Researcher: The target is an Imm30 family immunity protein from the Telluria group, with this sequence: MNTILKSKFLELTSAIKKNDLNSVGSIDAVLADIAKENDPSTVAVLLLSLDDNFDFDEGVFSIIHTAEAFDDQTYIPGFLATIPHLFQSSPRWASIVLIRILNHAGSKEALIKSLMQSPEPTKKAVEQLCNQINDQSTDFLSKTVAVLVATK

The starting minibinder is: SSAADVRRARILLDVLEEVFKLAPGDDSDVMRRLRSLYERLKEALREGSPALRAIIADVREVLKEFRRENFDPGNDDQN

In silico complex, binder last:
């Protein structure tokens, strides 16, 4: 990750910590600069910036959109690398990210394939997240079943 | 309506869609208000309404209320 990107992620973190109406504009501007670099290593750092305690959902969702702009061969490994931490720190946004993956058949397939080869902490985090989602709504049972099999 | 407000409104529509997916059986007063605001936000975007910024502010406030009532940010019973 180059020096420009490191500086931009410091700005992103600062805007999230500030947590006020000015934060959303700052986040939007910083995300545009991060996206211009088109660096695959930013996926994991973007997802680790998600924060359940941030008051402005549109700012958090913009971070997700920026990470999702990468193809699945970049995005899915980035998600799986972060999920053990993200599930603990921000389970609500982790759930939203997983549901968005499950709602696209190609992305879901990539997730299942990568998960089968993943370390046990990653498999456990994904299993717990699927269980949390299914506890809130039965509408996702058909989509989570194949993922849960891949965690065993 | 500014370009920034248009962008924020489009993102908030996506947020609301995810909220509806995660709580599909929720017919609370707060959820009904969110569904109404979703439709108002779509209409304001389509028409370029000068009320767009005010609707954005309303969505943010009702989302905070919804999270407080249904998804307490400090709730530790969810792992």
């Amino acid at each position: 990750m180059n020096t420009i990107l490191k500086s931009k992620f410091l700005e992103l973190t600062s805007a999230i910590k500030k947590n006020d109406l000015n934060s959303v504009g700052s986040i939007d501007a910083v995300l545009a600069d991060i996206a211009k670099e088109n660096d695959p290593s930013t996926v994991a750092v973007l997802l680790l910036s998600l924060d359940d305690n941030f008051d402005f959902d549109e700012g958090v969702f913009s971070i997700i959109h920026t990470a999702e702009a990468f193809d699945d061969q970049t995005y899915i490994p980035g998600f799986l690398a972060t999920i053990p931490h993200l599930f603990q720190s921000s389970p609500r946004w982790a759930s939203i990210v997983l549901i968005r993956i499950l709602n696209h058949a190609g992305s879901k397939e990539a997730l299942i394939k990568s998960l089968m080869q993943s370390p046990e902490p990653t498999k456990k985090a994904v299993e717990q997240l699927c269980n949390q989602i299914n506890d809130q709504s039965t509408d996702f049972l058909s989509k989570t079943v194949a993922v849960l099999v891949a965690t065993k | 309506s500014s370009a920034a407000d248009v962008r924020r409104a489009r993102i908030l529509l996506d947020v609301l869609e995810e909220v509806f997916k995660l709580a599909p059986g929720d017919d609370s007063d707060v959820m009904r208000r969110l569904r109404s605001l979703y439709e108002r936000l779509k209409e304001a975007l389509r028409e370029g309404s000068p009320a767009l910024r005010a609707i954005i502010a309303d969505v943010r406030e009702v989302l905070k209320e919804f999270r407080r009532e249904n998804f307490d940010p400090g709730n530790d019973d969810q792992n």

Modeller: All structures and outcomes here are computed rather than measured, with each effect judged by comparing predicted interfaces.

Researcher: With the starting design as the reference, what does the binder mutation R60Q do?

Modeller: The modelled interaction gets much weaker. R60, on the binder's third helix, rests against target F56 and forms a salt bridge with target E58. Glutamine is polar but uncharged, so losing that charge pair may be the cause. The candidate has no reliable pose from which to read new contacts.

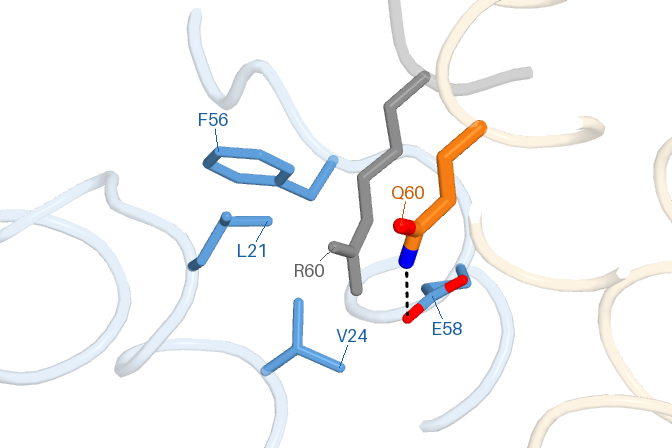
R60Q, with the old side chain in gray, the new one in orange, and target L21, V24, F56 and E58 in blue. Here and below, any dashes link polar atoms that lie close in one sampled model; the description keeps to bonds found in a majority of the models.

Researcher: What about L12I together with P73A?

Modeller: That candidate is a far poorer predicted binder, and its placement is uncertain. L12 on the first helix lies against target E58, while P73 on the fourth has no consistent partner. Isoleucine branches closer to the backbone and may fit less well, but the effects of the two mutations cannot be separated.

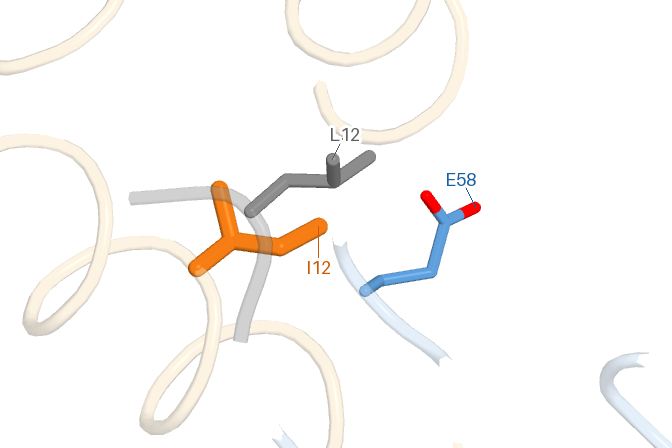
L12I beside target E58.

Researcher: And R60F?

Modeller: It is expected to reduce affinity sharply. A ring could in principle replace arginine's contact with target F56, but it cannot form the salt bridge to target E58, and no dependable pose emerges. Bulk alone seems insufficient here.

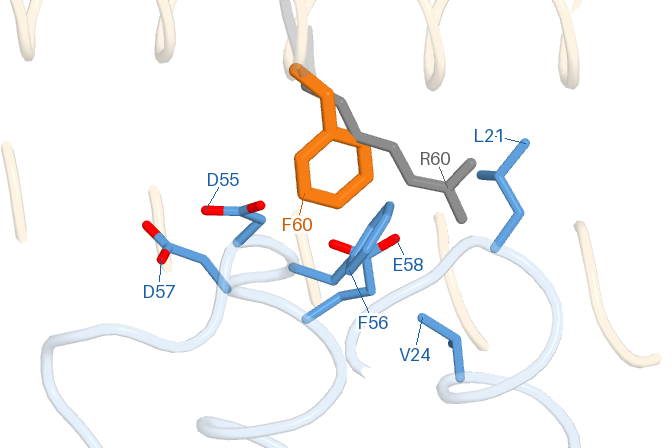
R60F laid onto the reference pose, near target D55, F56, D57 and E58.

Researcher: How does L12K fare?

Modeller: Predicted binding is much weaker. Lysine might look like a natural partner for target E58, yet the binder no longer settles into a clear position. Leucine probably fits against the carbon portion of that glutamate in a way the flexible, charged lysine does not.

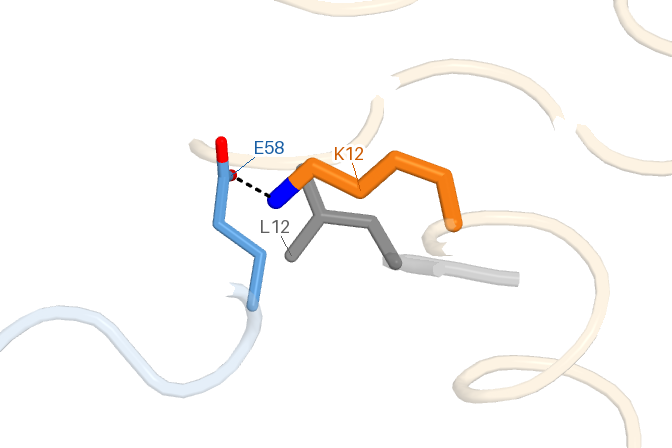
L12K next to target E58.

Researcher: What happens with P73D?

Modeller: Expected affinity is about the same, so the reference stays. Where proline has no regular contact, aspartate only grazes target D52 and N53. This suggests a peripheral position that contributes little.

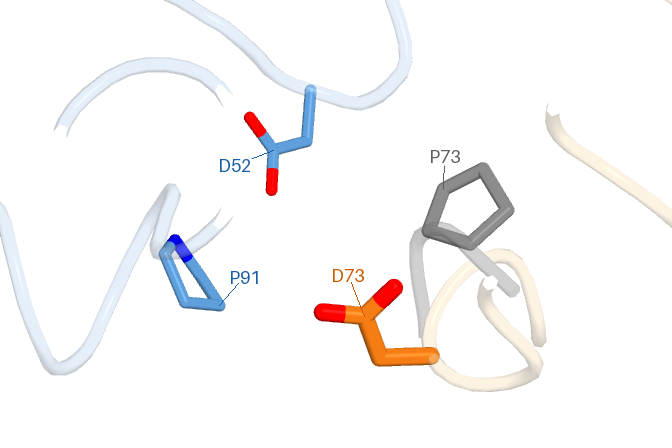
P73D near target D52 and P91, with the old binder laid onto the new pose.

Researcher: What does L22V do?

Modeller: It makes a much poorer predicted binder. L22, on the first helix, meets a hydrophobic patch formed by target I96 and I99. Valine is also hydrophobic, but it is shorter and less suited to a helix. It may fail to reach the patch, though there is no trustworthy pose to confirm that.

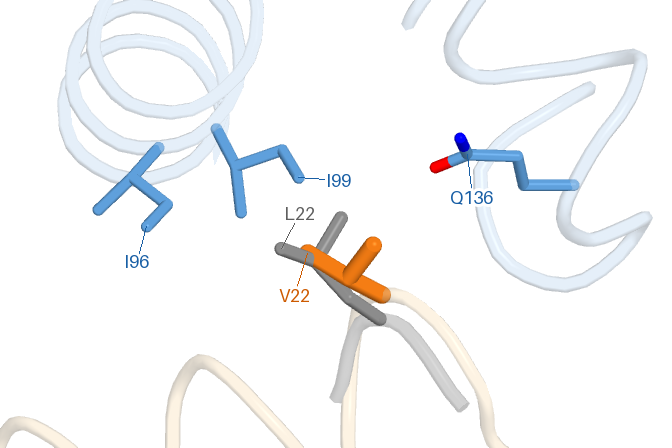
L22V with target I96, I99 and Q136.

Researcher: Suppose L12A is combined with R67K?

Modeller: The modelled interaction weakens greatly, leaving the arrangement unresolved. Alanine removes most of the side chain that meets target E58. On the third helix, R67 forms a salt bridge with target D57, and lysine keeps the charge but lacks arginine's broad hydrogen-bonding group. Either mutation, or both, could be responsible.

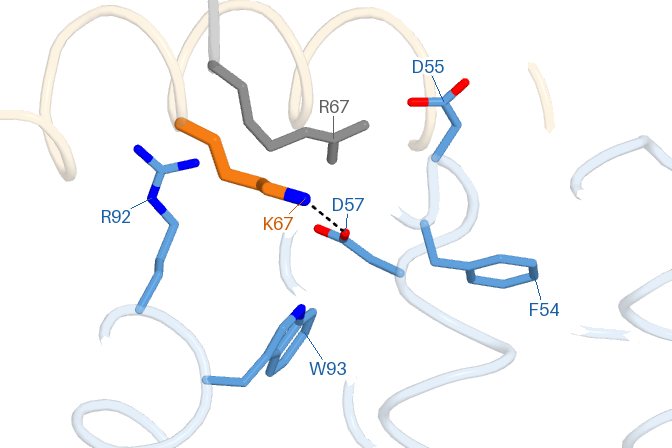
R67K among target F54, D55, D57, R92 and W93.

Researcher: How about R60L?

Modeller: Expected affinity falls steeply, and the binder cannot be placed with confidence. Leucine offers a hydrophobic surface for target F56 but no charge for target E58. Glutamine, phenylalanine and leucine all fare alike, which suggests that this reference depends on arginine's charge, its reach, or both.

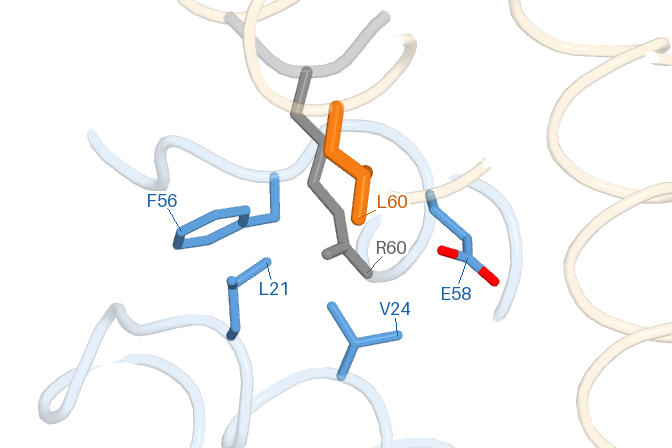
R60L with target L21, V24, F56 and E58.

Researcher: What comes of I11Q with K64Y?

Modeller: This is a far poorer predicted binder, with no settled pose. In the reference, I11 on the first helix sits against target E58 and F61, and K64 on the third lies against target D55. The pair makes a hydrophobic contact polar and removes a positive charge beside an acid, and either could be costly.

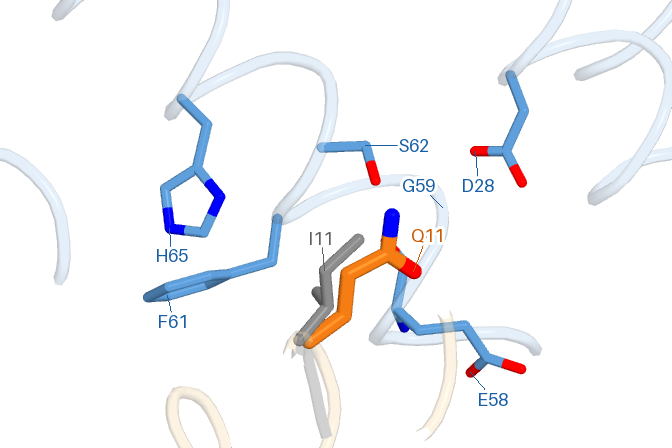
I11Q laid onto the reference pose, near target E58, F61, S62 and H65.

Researcher: And E18Q?

Modeller: A large loss of affinity is predicted. E18, on the first helix, contacts target F61 and I96 and forms a salt bridge with target R100. Glutamine has nearly the same shape, so the missing negative charge is the likely cause, although its own contacts cannot be assigned.

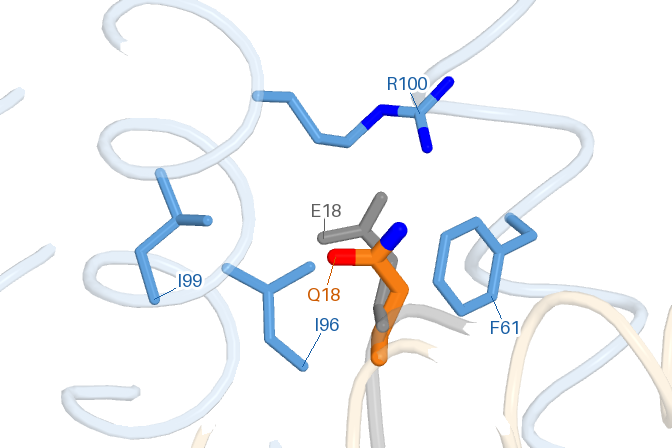
E18Q facing target F61, I96, I99 and R100.

Researcher: What is the effect of L63A?

Modeller: The modelled interaction gets weaker. L63, on the third helix, leans on target D57, and alanine is probably too small to fill that space. Where this candidate would sit is unclear.

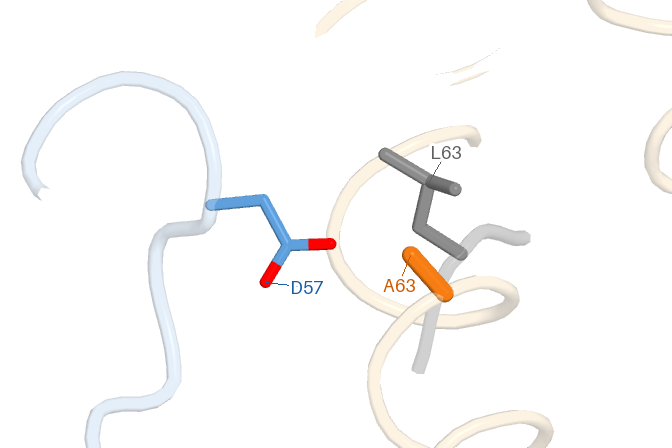
L63A beside target D57.

Researcher: What about R7E plus F71S?

Modeller: Together they are expected to reduce affinity greatly, and no convincing complex results. R7E reverses a first-helix charge that pairs with target D28, inviting repulsion. F71S removes a third-helix ring that lies against target R92. Their separate shares of the loss are unknown.

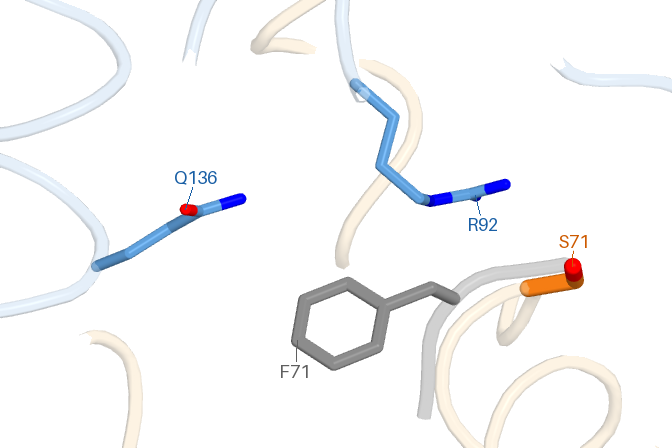
F71S laid onto the reference pose, with target R92 and Q136.

Researcher: How does F71Y compare?

Modeller: The modelled interaction gets much stronger, and this candidate becomes the reference. Tyrosine keeps the ring against target R92, and its added hydroxyl allows a hydrogen bond to target Q136. Elsewhere, binder L22 gains contact with target I133 and binder R67 hydrogen-bonds to the backbone of target D52, while binder R60 loses its salt bridge to target E58. The benefit may therefore reflect a wider adjustment as well as the new bond.

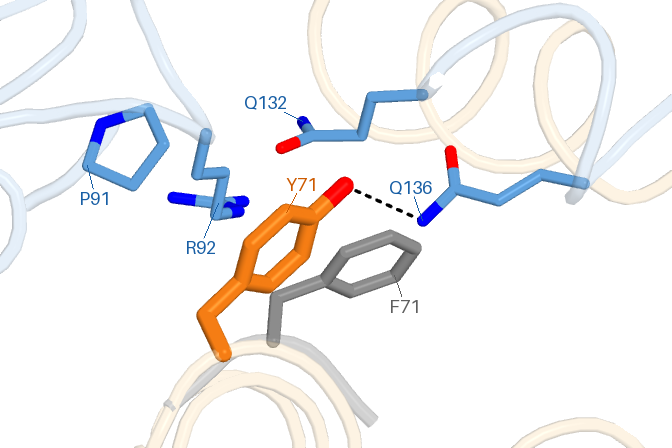
F71Y near target P91, R92, Q132 and Q136, with the old binder laid onto the new pose.

Researcher: On that reference, what does E18D do?

Modeller: It is expected to enhance affinity, and it is carried forward. Aspartate gives up contact with target F61 but keeps target I96 and the salt bridge to target R100. Binder L22 also picks up contact with target I96, while a salt bridge between binder K64 and target D55 is lost. Taken with E18Q, this suggests that charge matters more than length here.

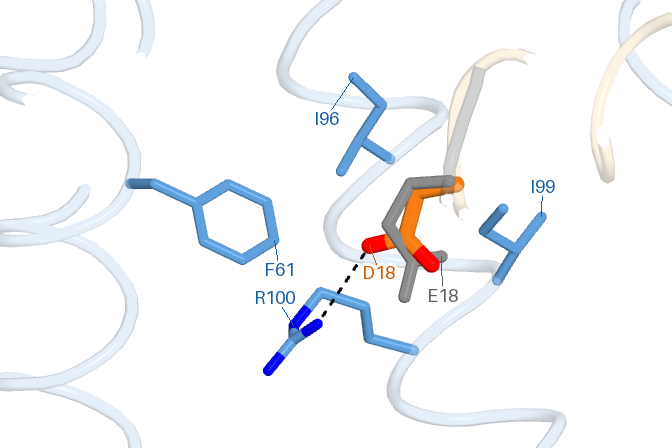
E18D facing target F61, I96, I99 and R100.

Researcher: And R8S with A23F?

Modeller: The candidate is a better predicted binder, so both mutations join the reference. On the first helix, R8 lies against target V24 and E58, whereas serine leaves V24 and adds a hydrogen bond to E58. In the loop after that helix, A23 has no lasting contact, but the larger phenylalanine reaches target Q136. Both could help, and neither is tested alone.

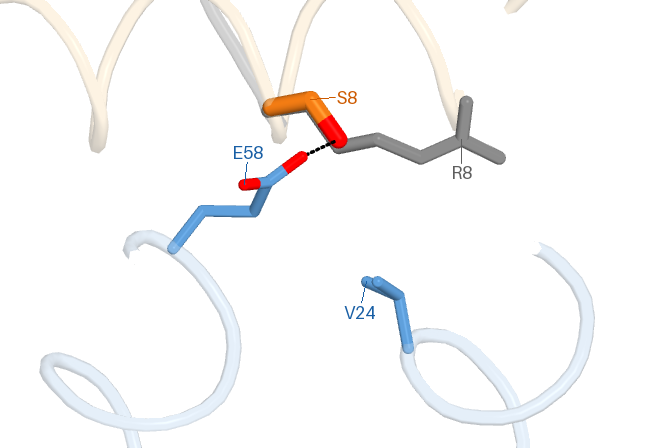
R8S with target V24 and E58.

Researcher: What does I11L change?

Modeller: Predicted affinity is essentially unchanged, and the mutation is not kept. Leucine covers target E58 and F61 as isoleucine does, so either hydrophobic shape seems acceptable. Binder R7 gains a hydrogen bond to target S62 and binder V15 meets target W93, without a net benefit.

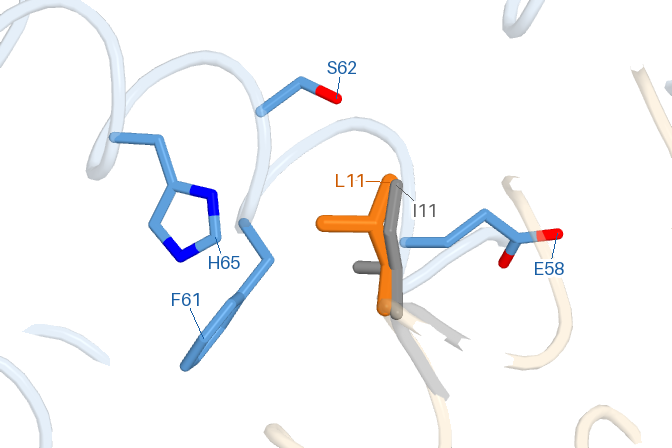
I11L near target E58, F61, S62 and H65.

Researcher: How does L63V turn out?

Modeller: The modelled interaction becomes far weaker, with no well-defined pose. Valine, like alanine, is shorter than leucine, so both results fit a need to reach target D57. The mutation might also disturb the binder's own helix.

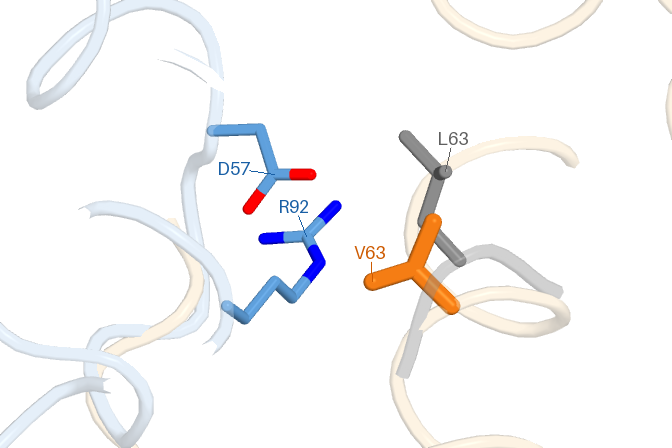
L63V laid onto the reference pose, with target D57 and R92.

Researcher: What about D14E with K21M?

Modeller: Expected affinity stays about level, and neither is adopted. Both lie on the first helix. E14 keeps the contact with target F61 and adds a hydrogen bond to target H65, while M21 keeps target F140 and adds target I99. Binder R7 also hydrogen-bonds to target S62. The contacts do not explain why these additions bring no gain.

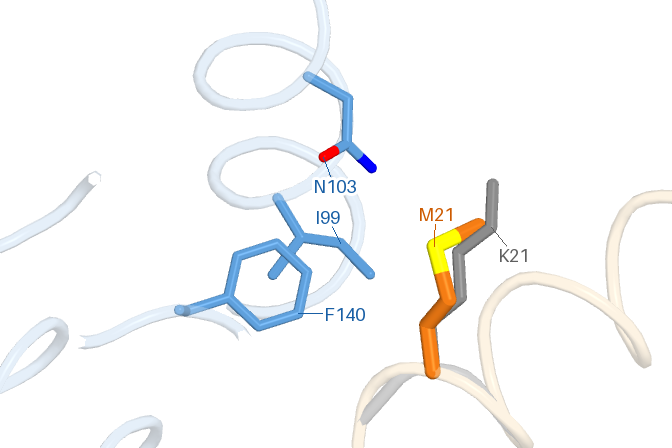
K21M beside target I99, N103 and F140.

Researcher: Which design is best overall?

Modeller: The one carrying R8S, E18D, A23F and F71Y is a far better predicted binder than the start, with a confidently modelled interface. Its sequence is: SSAADVRSARILLDVLEDVFKLFPGDDSDVMRRLRSLYERLKEALREGSPALRAIIADVREVLKEFRRENYDPGNDDQN

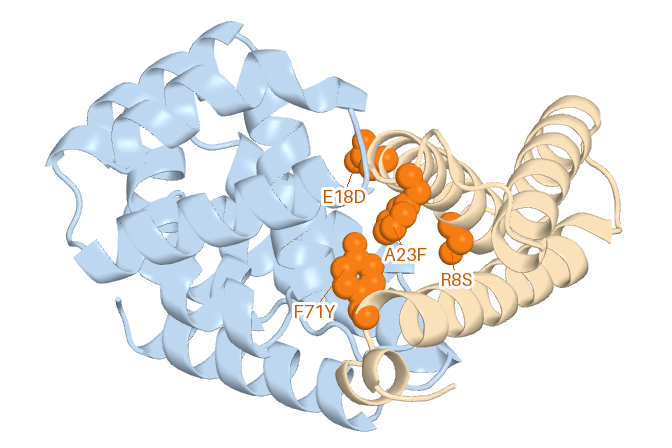
The whole final complex, with the target in pale blue, the binder in pale orange and side chains that differ from the start as orange spheres.

Researcher: What does this target want from a binder?

Modeller: The predictions favor complementary charges around hydrophobic contacts, supplied mainly by the binder's first and third helices. In the final design, binder R7, R60 and R67 pair with target D28, E58 and D55 respectively, and a short acid at binder position 18 pairs with target R100. Binder I11, L12, V15 and L63 cover the surface around target D57, E58 and F61, while binder L22 sits among target I96, I99 and I133.

Tyrosine is favored at binder position 71, where it finally rests against target P91 and R92, though its hydrogen bond to target Q136 does not persist. Serine at 8 and phenylalanine at 23 are favored as a pair. The predictions argue against neutralizing position 18, replacing R60 or L12, and shortening L22 or L63, even when the substitute looks chemically similar.